# Changing a nanobody against bacterial ribosome hibernation promoting factor

Target, bacterial ribosome hibernation promoting factor: MQIKISTRHGHLNEEHQEHIREKAGKLLHFFQRIMMIEVLVDLQNDEKLVEFLVSAEHKHDFVASDRNKDLHAAIDLVLAKLEMQIRKYKEKVQDHRRTPTRGDGDSAPSVDETGGS

Starting nanobody, numbered sequentially along the chain: QGQLVESGGGLVQPGGSLRLSCADAGSTFTFFLAGWYRQAPGKERELVARILGTSRTNYADFVKGRFTISRDNAKSTLYLQMNSLKPEDTAMYYCAKLQGGAGGIEIDYWGQGTRVTVSA

Every structure and outcome here was predicted, and none rests on a binding measurement.

## T54V

In the nanobody's CDR2, T54 lay against target E38, making both side-chain and backbone hydrogen bonds. The T54V variant underperformed the starting design in silico. Valine kept the packing and the backbone bond, but its side chain cannot hydrogen-bond. Since the two residues are similar in shape, the missing hydroxyl was the likely cause.

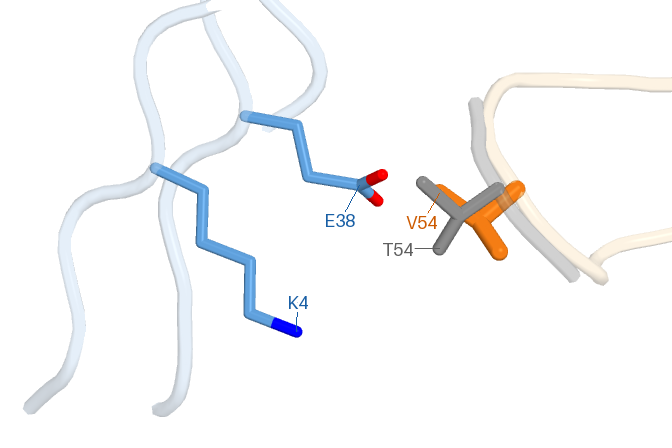
T54V near target K4 and E38, with the old side chain gray, the new one orange and target residues blue. The close-ups each come from a single predicted structure, whose polar contacts are dashed; only those that persist from model to model count as bonds in the text.

## R56L, K97N and G100H

Nanobody R56 and K97 formed salt bridges with target D61 and E51, respectively, while G100 was hydrogen-bonded backbone to backbone with target S65. Together, R56L, K97N and G100H were predicted to be strongly deleterious. No reliable binding mode emerged. Lost charge pairing or crowding at the glycine could each have contributed.

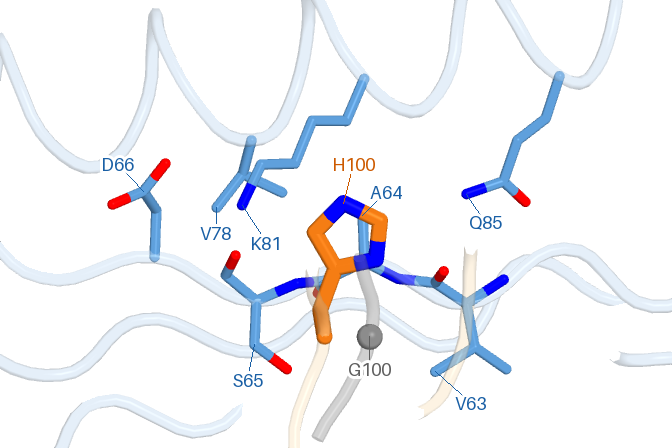
G100H, laid onto the earlier design's pose, near target V63, S65 and Q85.

## I105T

I105T altered a CDR3 residue that rested on target V63. In silico, it underperformed the starting design by a wide margin, and the nanobody could not be placed with confidence. Threonine is smaller and more polar than isoleucine, so it was probably a poor partner for the hydrophobic valine.

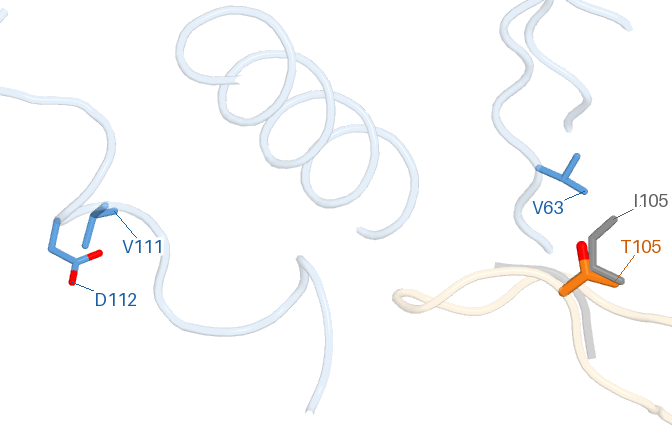
I105T beside target V63, V111 and D112.

## F32V, G104K and D108Q

Nanobody F32, in CDR1, covered target E38, L40, E51 and L53. In CDR3, G104 grazed target Q85 and D108 formed a salt bridge with target R67. Combining F32V, G104K and D108Q was predicted to be highly deleterious. The complex became uncertain, plausibly through loss of the broad ring or the salt bridge, although the added lysine could also have mattered.

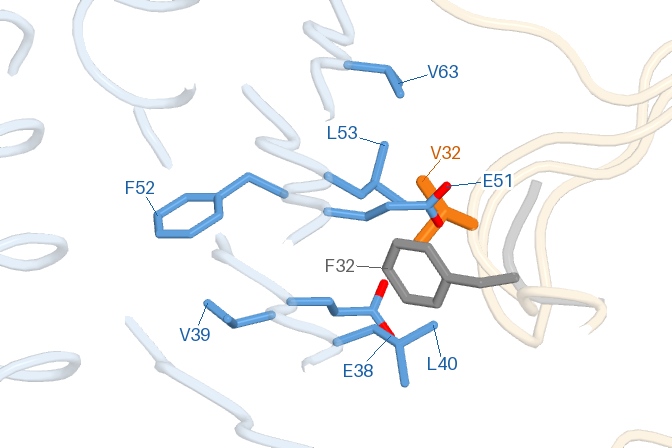
F32V among target E38, L40, E51 and L53.

## G100Y, A102I and I105H

Along CDR3, G100 hydrogen-bonded to target S65, A102 touched target M84, and I105 met target V63. The variant carrying G100Y, A102I and I105H greatly underperformed in silico and gave no dependable pose. Tyrosine may have disturbed the close backbone pairing, or histidine the hydrophobic contact, but the effects could not be separated.

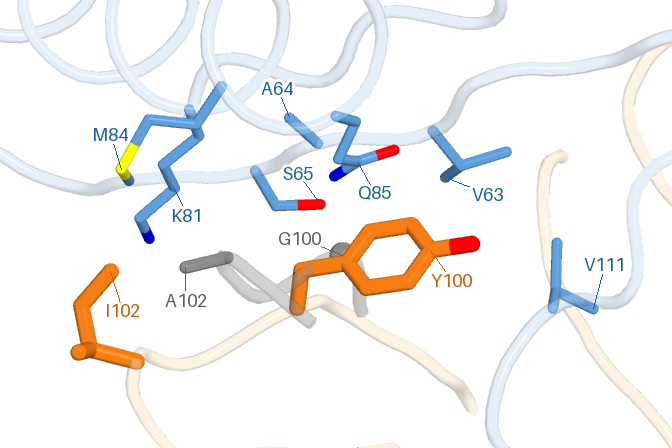
G100Y and A102I, laid onto the earlier design's pose, near target S65, M84 and Q85.

## G26N and L33K

G26N and L33K both fell in CDR1, where G26 had no lasting target contact and L33 sat against target E51 and V63. The pair was predicted to be severely deleterious, leaving the starting design as the running best. No convincing complex was found. Despite the nearby glutamate, a charged lysine may have been costly in a spot suited to nonpolar packing.

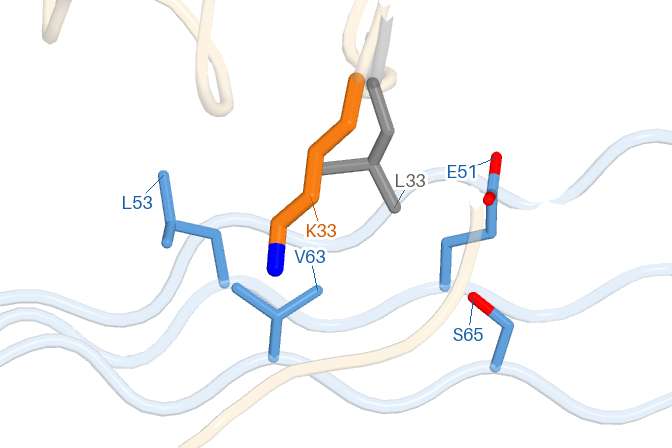
L33K, laid onto the earlier design's pose, near target E51, L53 and V63.

## Q99R and G103E

In CDR3, Q99 brushed target E51, S65 and R67, while G103 had no consistent partner. With Q99R and G103E, the nanobody outperformed the starting design in silico and became the running best.

R99 only skimmed target E51 and S65, and E103 just reached target Q85 and K88. Nanobody K97 also no longer sat close to the similarly charged target R67. Better charge complementarity was a plausible reason, though neither change could be credited alone.

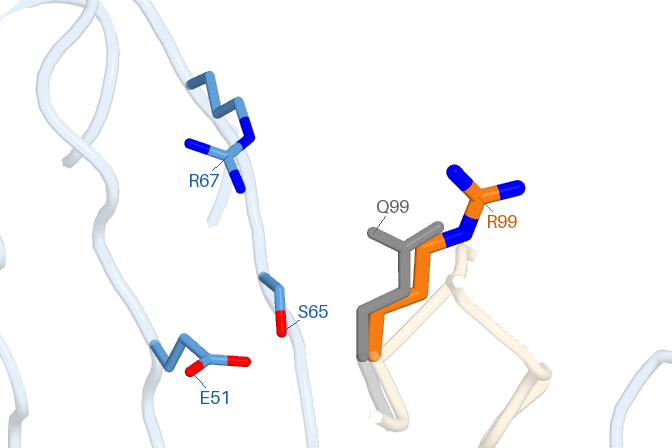
Q99R near target E51, S65 and R67.

## F32Y, I105T and E106T

This variant combined F32Y, at the CDR1 ring lying on the target's strands, with I105T and E106T in CDR3. I105 had touched target V63, whereas E106 had no regular contact. The set was predicted to be strongly deleterious relative to the running best.

The nanobody shifted, Y32 kept only target L53, and T105 left target V63. Nanobody T28, T30 and L52 lost packing too. Given its earlier effect alone, I105T may have explained much of this.

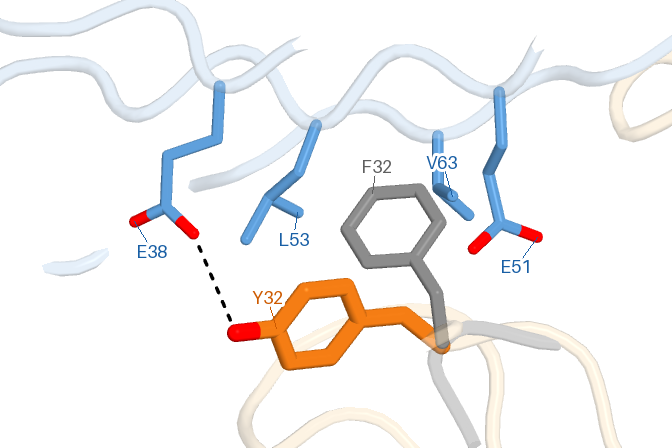
F32Y near target E38, E51 and L53, with the old binder laid onto the new pose.

## L33F

L33F put an aromatic ring in place of the CDR1 leucine that contacted target E51 and V63. The change was predicted to be beneficial and joined Q99R and G103E in the running best.

F33 kept those partners and reached target L53, which nanobody F32 gave up. Nanobody A102 also gained a backbone hydrogen bond to target Q85. The larger, flat side chain probably covered the hydrophobic patch on the strands more fully.

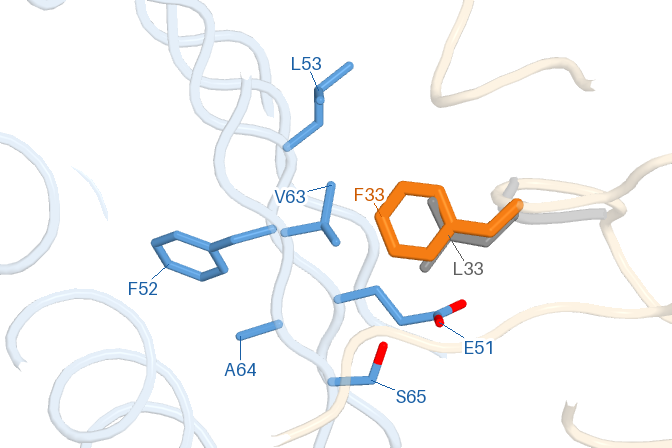
L33F beside target E51, L53 and V63.

## G53H

G53H added a side chain in CDR2, where glycine had only faint contact with target E38 and L53. It underperformed the running best badly in silico. H53 hydrogen-bonded to target E51 and pressed against both E51 and L53, but the pose moved: nanobody F33 lost those same partners, and F32 lost target E38. The new contacts apparently displaced more valuable ones.

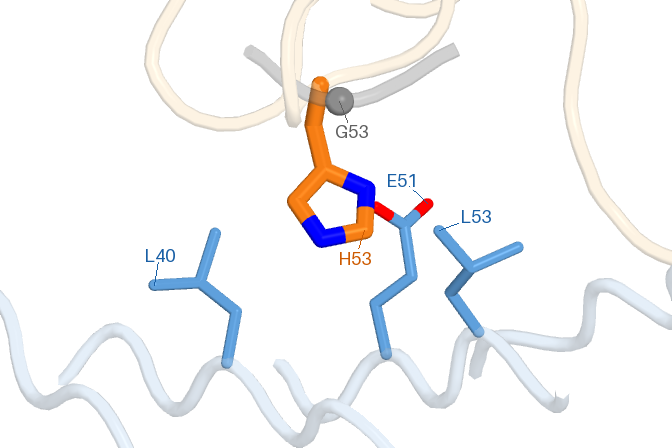
G53H near target L40, E51 and L53, with the old binder laid onto the new pose.

## F29S, T54S and A102I

Nanobody F29, in CDR1, had no stable target contact, T54 was hydrogen-bonded to and packed against target E38, and A102 made a backbone bond to target Q85. Introducing F29S, T54S and A102I was predicted to be beneficial, and all three were carried forward.

S29 stayed uninvolved, S54 preserved the hydrogen bonds, and I102 traded the backbone bond for packing against target M84 and K88. Nanobody T30 gained contact with target D42 and a hydrogen bond to target E51, while R56 reached target L53. Fuller coverage of the target's helix, with the hydroxyl at 54 retained, may have helped, but no change was tested alone.

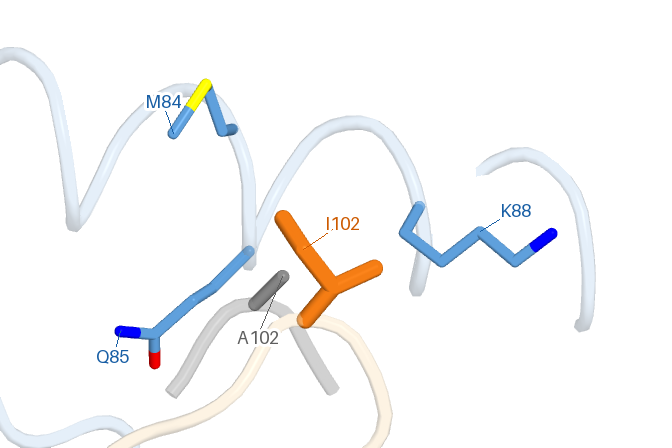
A102I near target M84, Q85 and K88, with the old binder laid onto the new pose.

## F32L and R99L

Nanobody F32 now lay over target E38, L40 and E51, and R99 lightly touched target V63. The F32L and R99L variant underperformed the new running best heavily in silico, with no trustworthy pose. Leucine may have been unable to replace the ring's flat surface, and losing the arginine's charge may also have hurt.

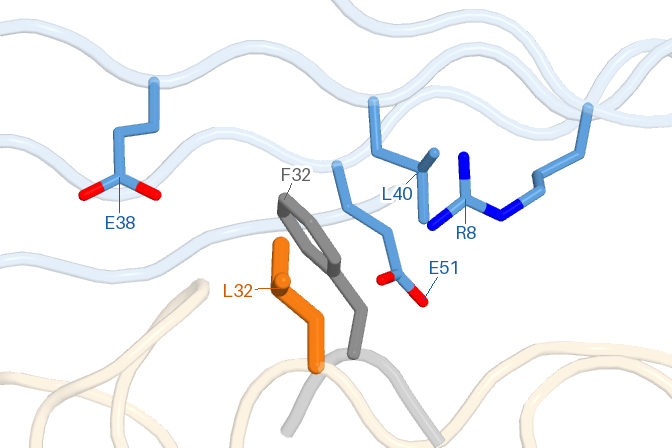
F32L among target R8, E38, L40 and E51.

## I107R

I107R placed a charge at a CDR3 position with no persistent target contact. It was predicted to be highly deleterious. R107 found no partner either, and nanobody R56 slipped off target L53. The contacts did not explain so large an effect; perhaps isoleucine supported the loop's shape.

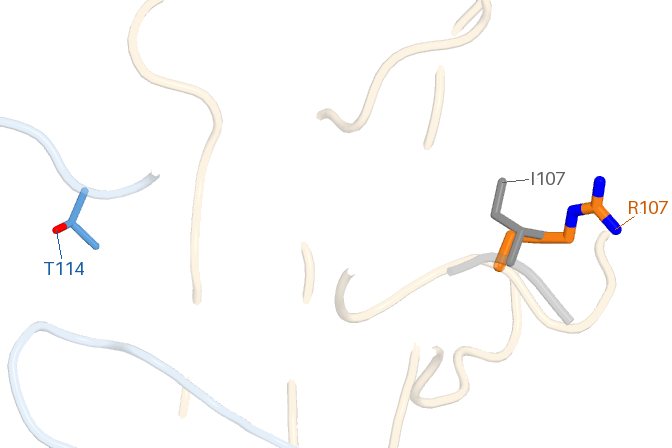
I107R shown with target T114.

## F32Y and F33Y

F32Y and F33Y added a hydroxyl to each of the neighbouring CDR1 rings. F32 had contacted target E38, L40 and E51, and F33 target E51, F52, L53 and V63. In silico, the variant greatly underperformed, and its binding mode was unresolved. Buried hydroxyls need room and hydrogen-bond partners, which one or both may have lacked.

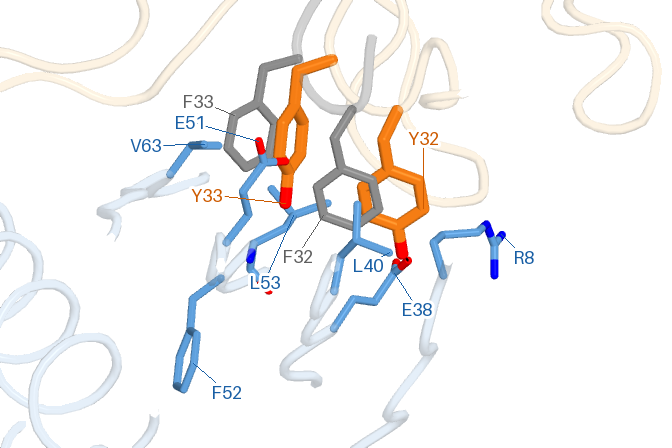
F33Y and F32Y among target E38, L40, E51, L53 and V63.

## T28N

In CDR1, T28 made glancing contact with target Q44, N45 and R67. T28N was predicted to be about neutral and was not kept. N28 packed against and hydrogen-bonded to target N45 and made a backbone bond to target R67, while nanobody T30 lost target D42. That loss may have offset the gains, and polar contacts at an interface's edge also compete with water.

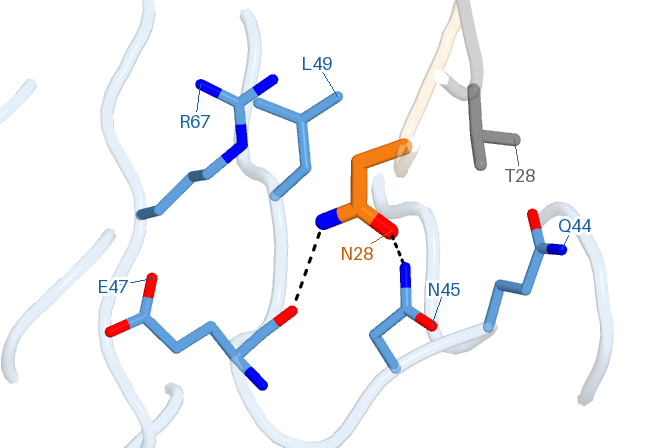
T28N near target Q44, N45 and R67.

## F33L

F33L restored the original CDR1 leucine where the ring spanned target E51, F52, L53 and V63. The reversal underperformed the running best in silico. L33 reached only target E51 and V63, and nanobody T30 lost its links to target D42 and E51. This supported the inference that the ring's wider coverage mattered.

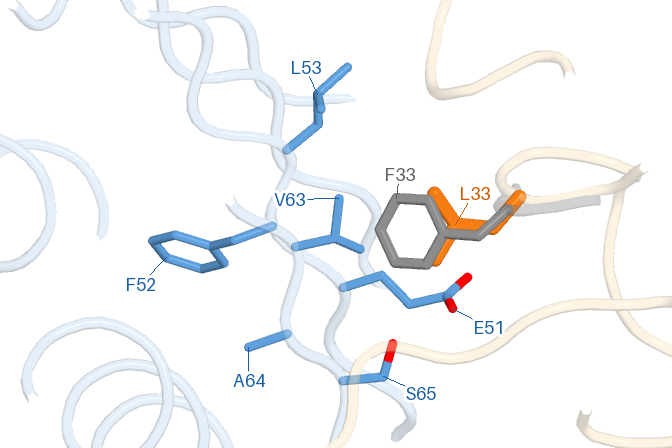
F33L beside target E51, F52, L53 and V63.

## F33V and N58M

F33V replaced the same ring, while N58M altered a CDR2 residue without a steady target partner. The combination was predicted to be deleterious. V33 held only target V63, and M58 gained nothing. In a shifted pose, nanobody F32 picked up target F52 and L53, and S54 hydrogen-bonded to target K4, but R56 lost target L53. The rearrangement apparently could not make up for the smaller side chain.

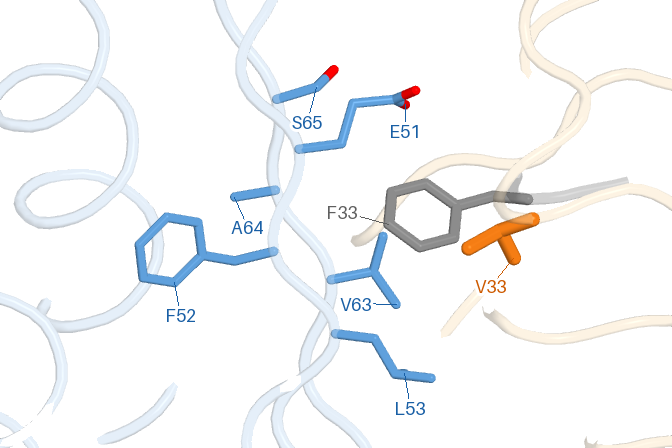
F33V beside target E51, F52, L53 and V63.

## F32K, F33G and S54Y

F32K and F33G replaced the CDR1 rings on the target's strands, and S54Y replaced the serine bonded to target E38. This variant underperformed drastically in silico and could not be positioned reliably. Loss of aromatic packing was a likely cause, and tyrosine may have held its hydroxyl too far out to stand in for serine.

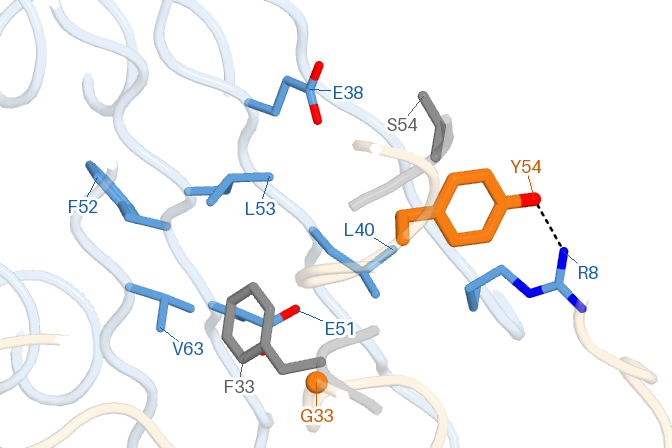
F33G and S54Y with target E38, E51, L53 and V63.

## The final design

The overall best carried F29S, L33F, T54S, Q99R, A102I and G103E. It far outperformed the starting design in silico, and its interface was predicted with confidence.

Final nanobody: QGQLVESGGGLVQPGGSLRLSCADAGSTSTFFFAGWYRQAPGKERELVARILGSSRTNYADFVKGRFTISRDNAKSTLYLQMNSLKPEDTAMYYCAKLRGGIEGIEIDYWGQGTRVTVSA

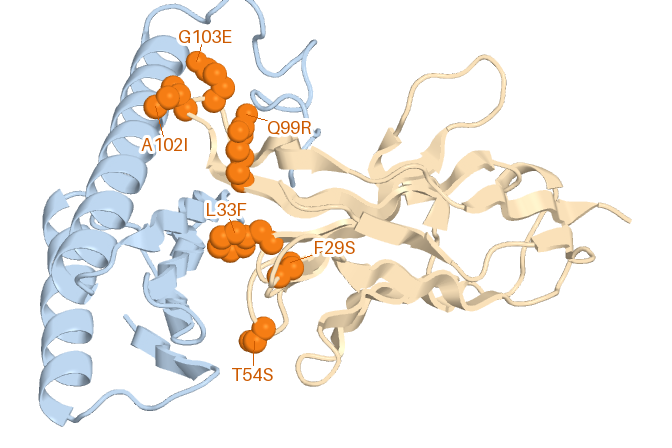
The whole final complex, with the target pale blue, the binder pale orange and side chains that differ from the start as orange spheres.

## What this target wants from a binder

The predictions favored hydrophobic coverage of the target's strands. Nanobody F32 covered target E38, L40 and E51, and F33 covered target E51, F52, L53 and V63, with nanobody L52 and I105 also meeting V63. Single changes supported phenylalanine over leucine at 33 and isoleucine over threonine at 105. The case for phenylalanine at 32 came only from combined changes.

Around this core, the favored design had a small hydroxyl-bearing residue at 54 for target E38, T30 hydrogen-bonded to target E51, and R56 in a salt bridge with target D61. On the target's helix, it set nonpolar I102 against M84 and K88, and acidic E103 ended up in a salt bridge with K88. Both residues arrived alongside other changes, so their individual value remained uncertain.

The predictions argued against smaller or more polar side chains in the hydrophobic core, histidine in place of nanobody G53, and arginine at 107. Variants that included a bulky replacement for nanobody G100 also fared poorly. Extra hydrogen bonds brought no predicted gain when they came at the expense of existing packing.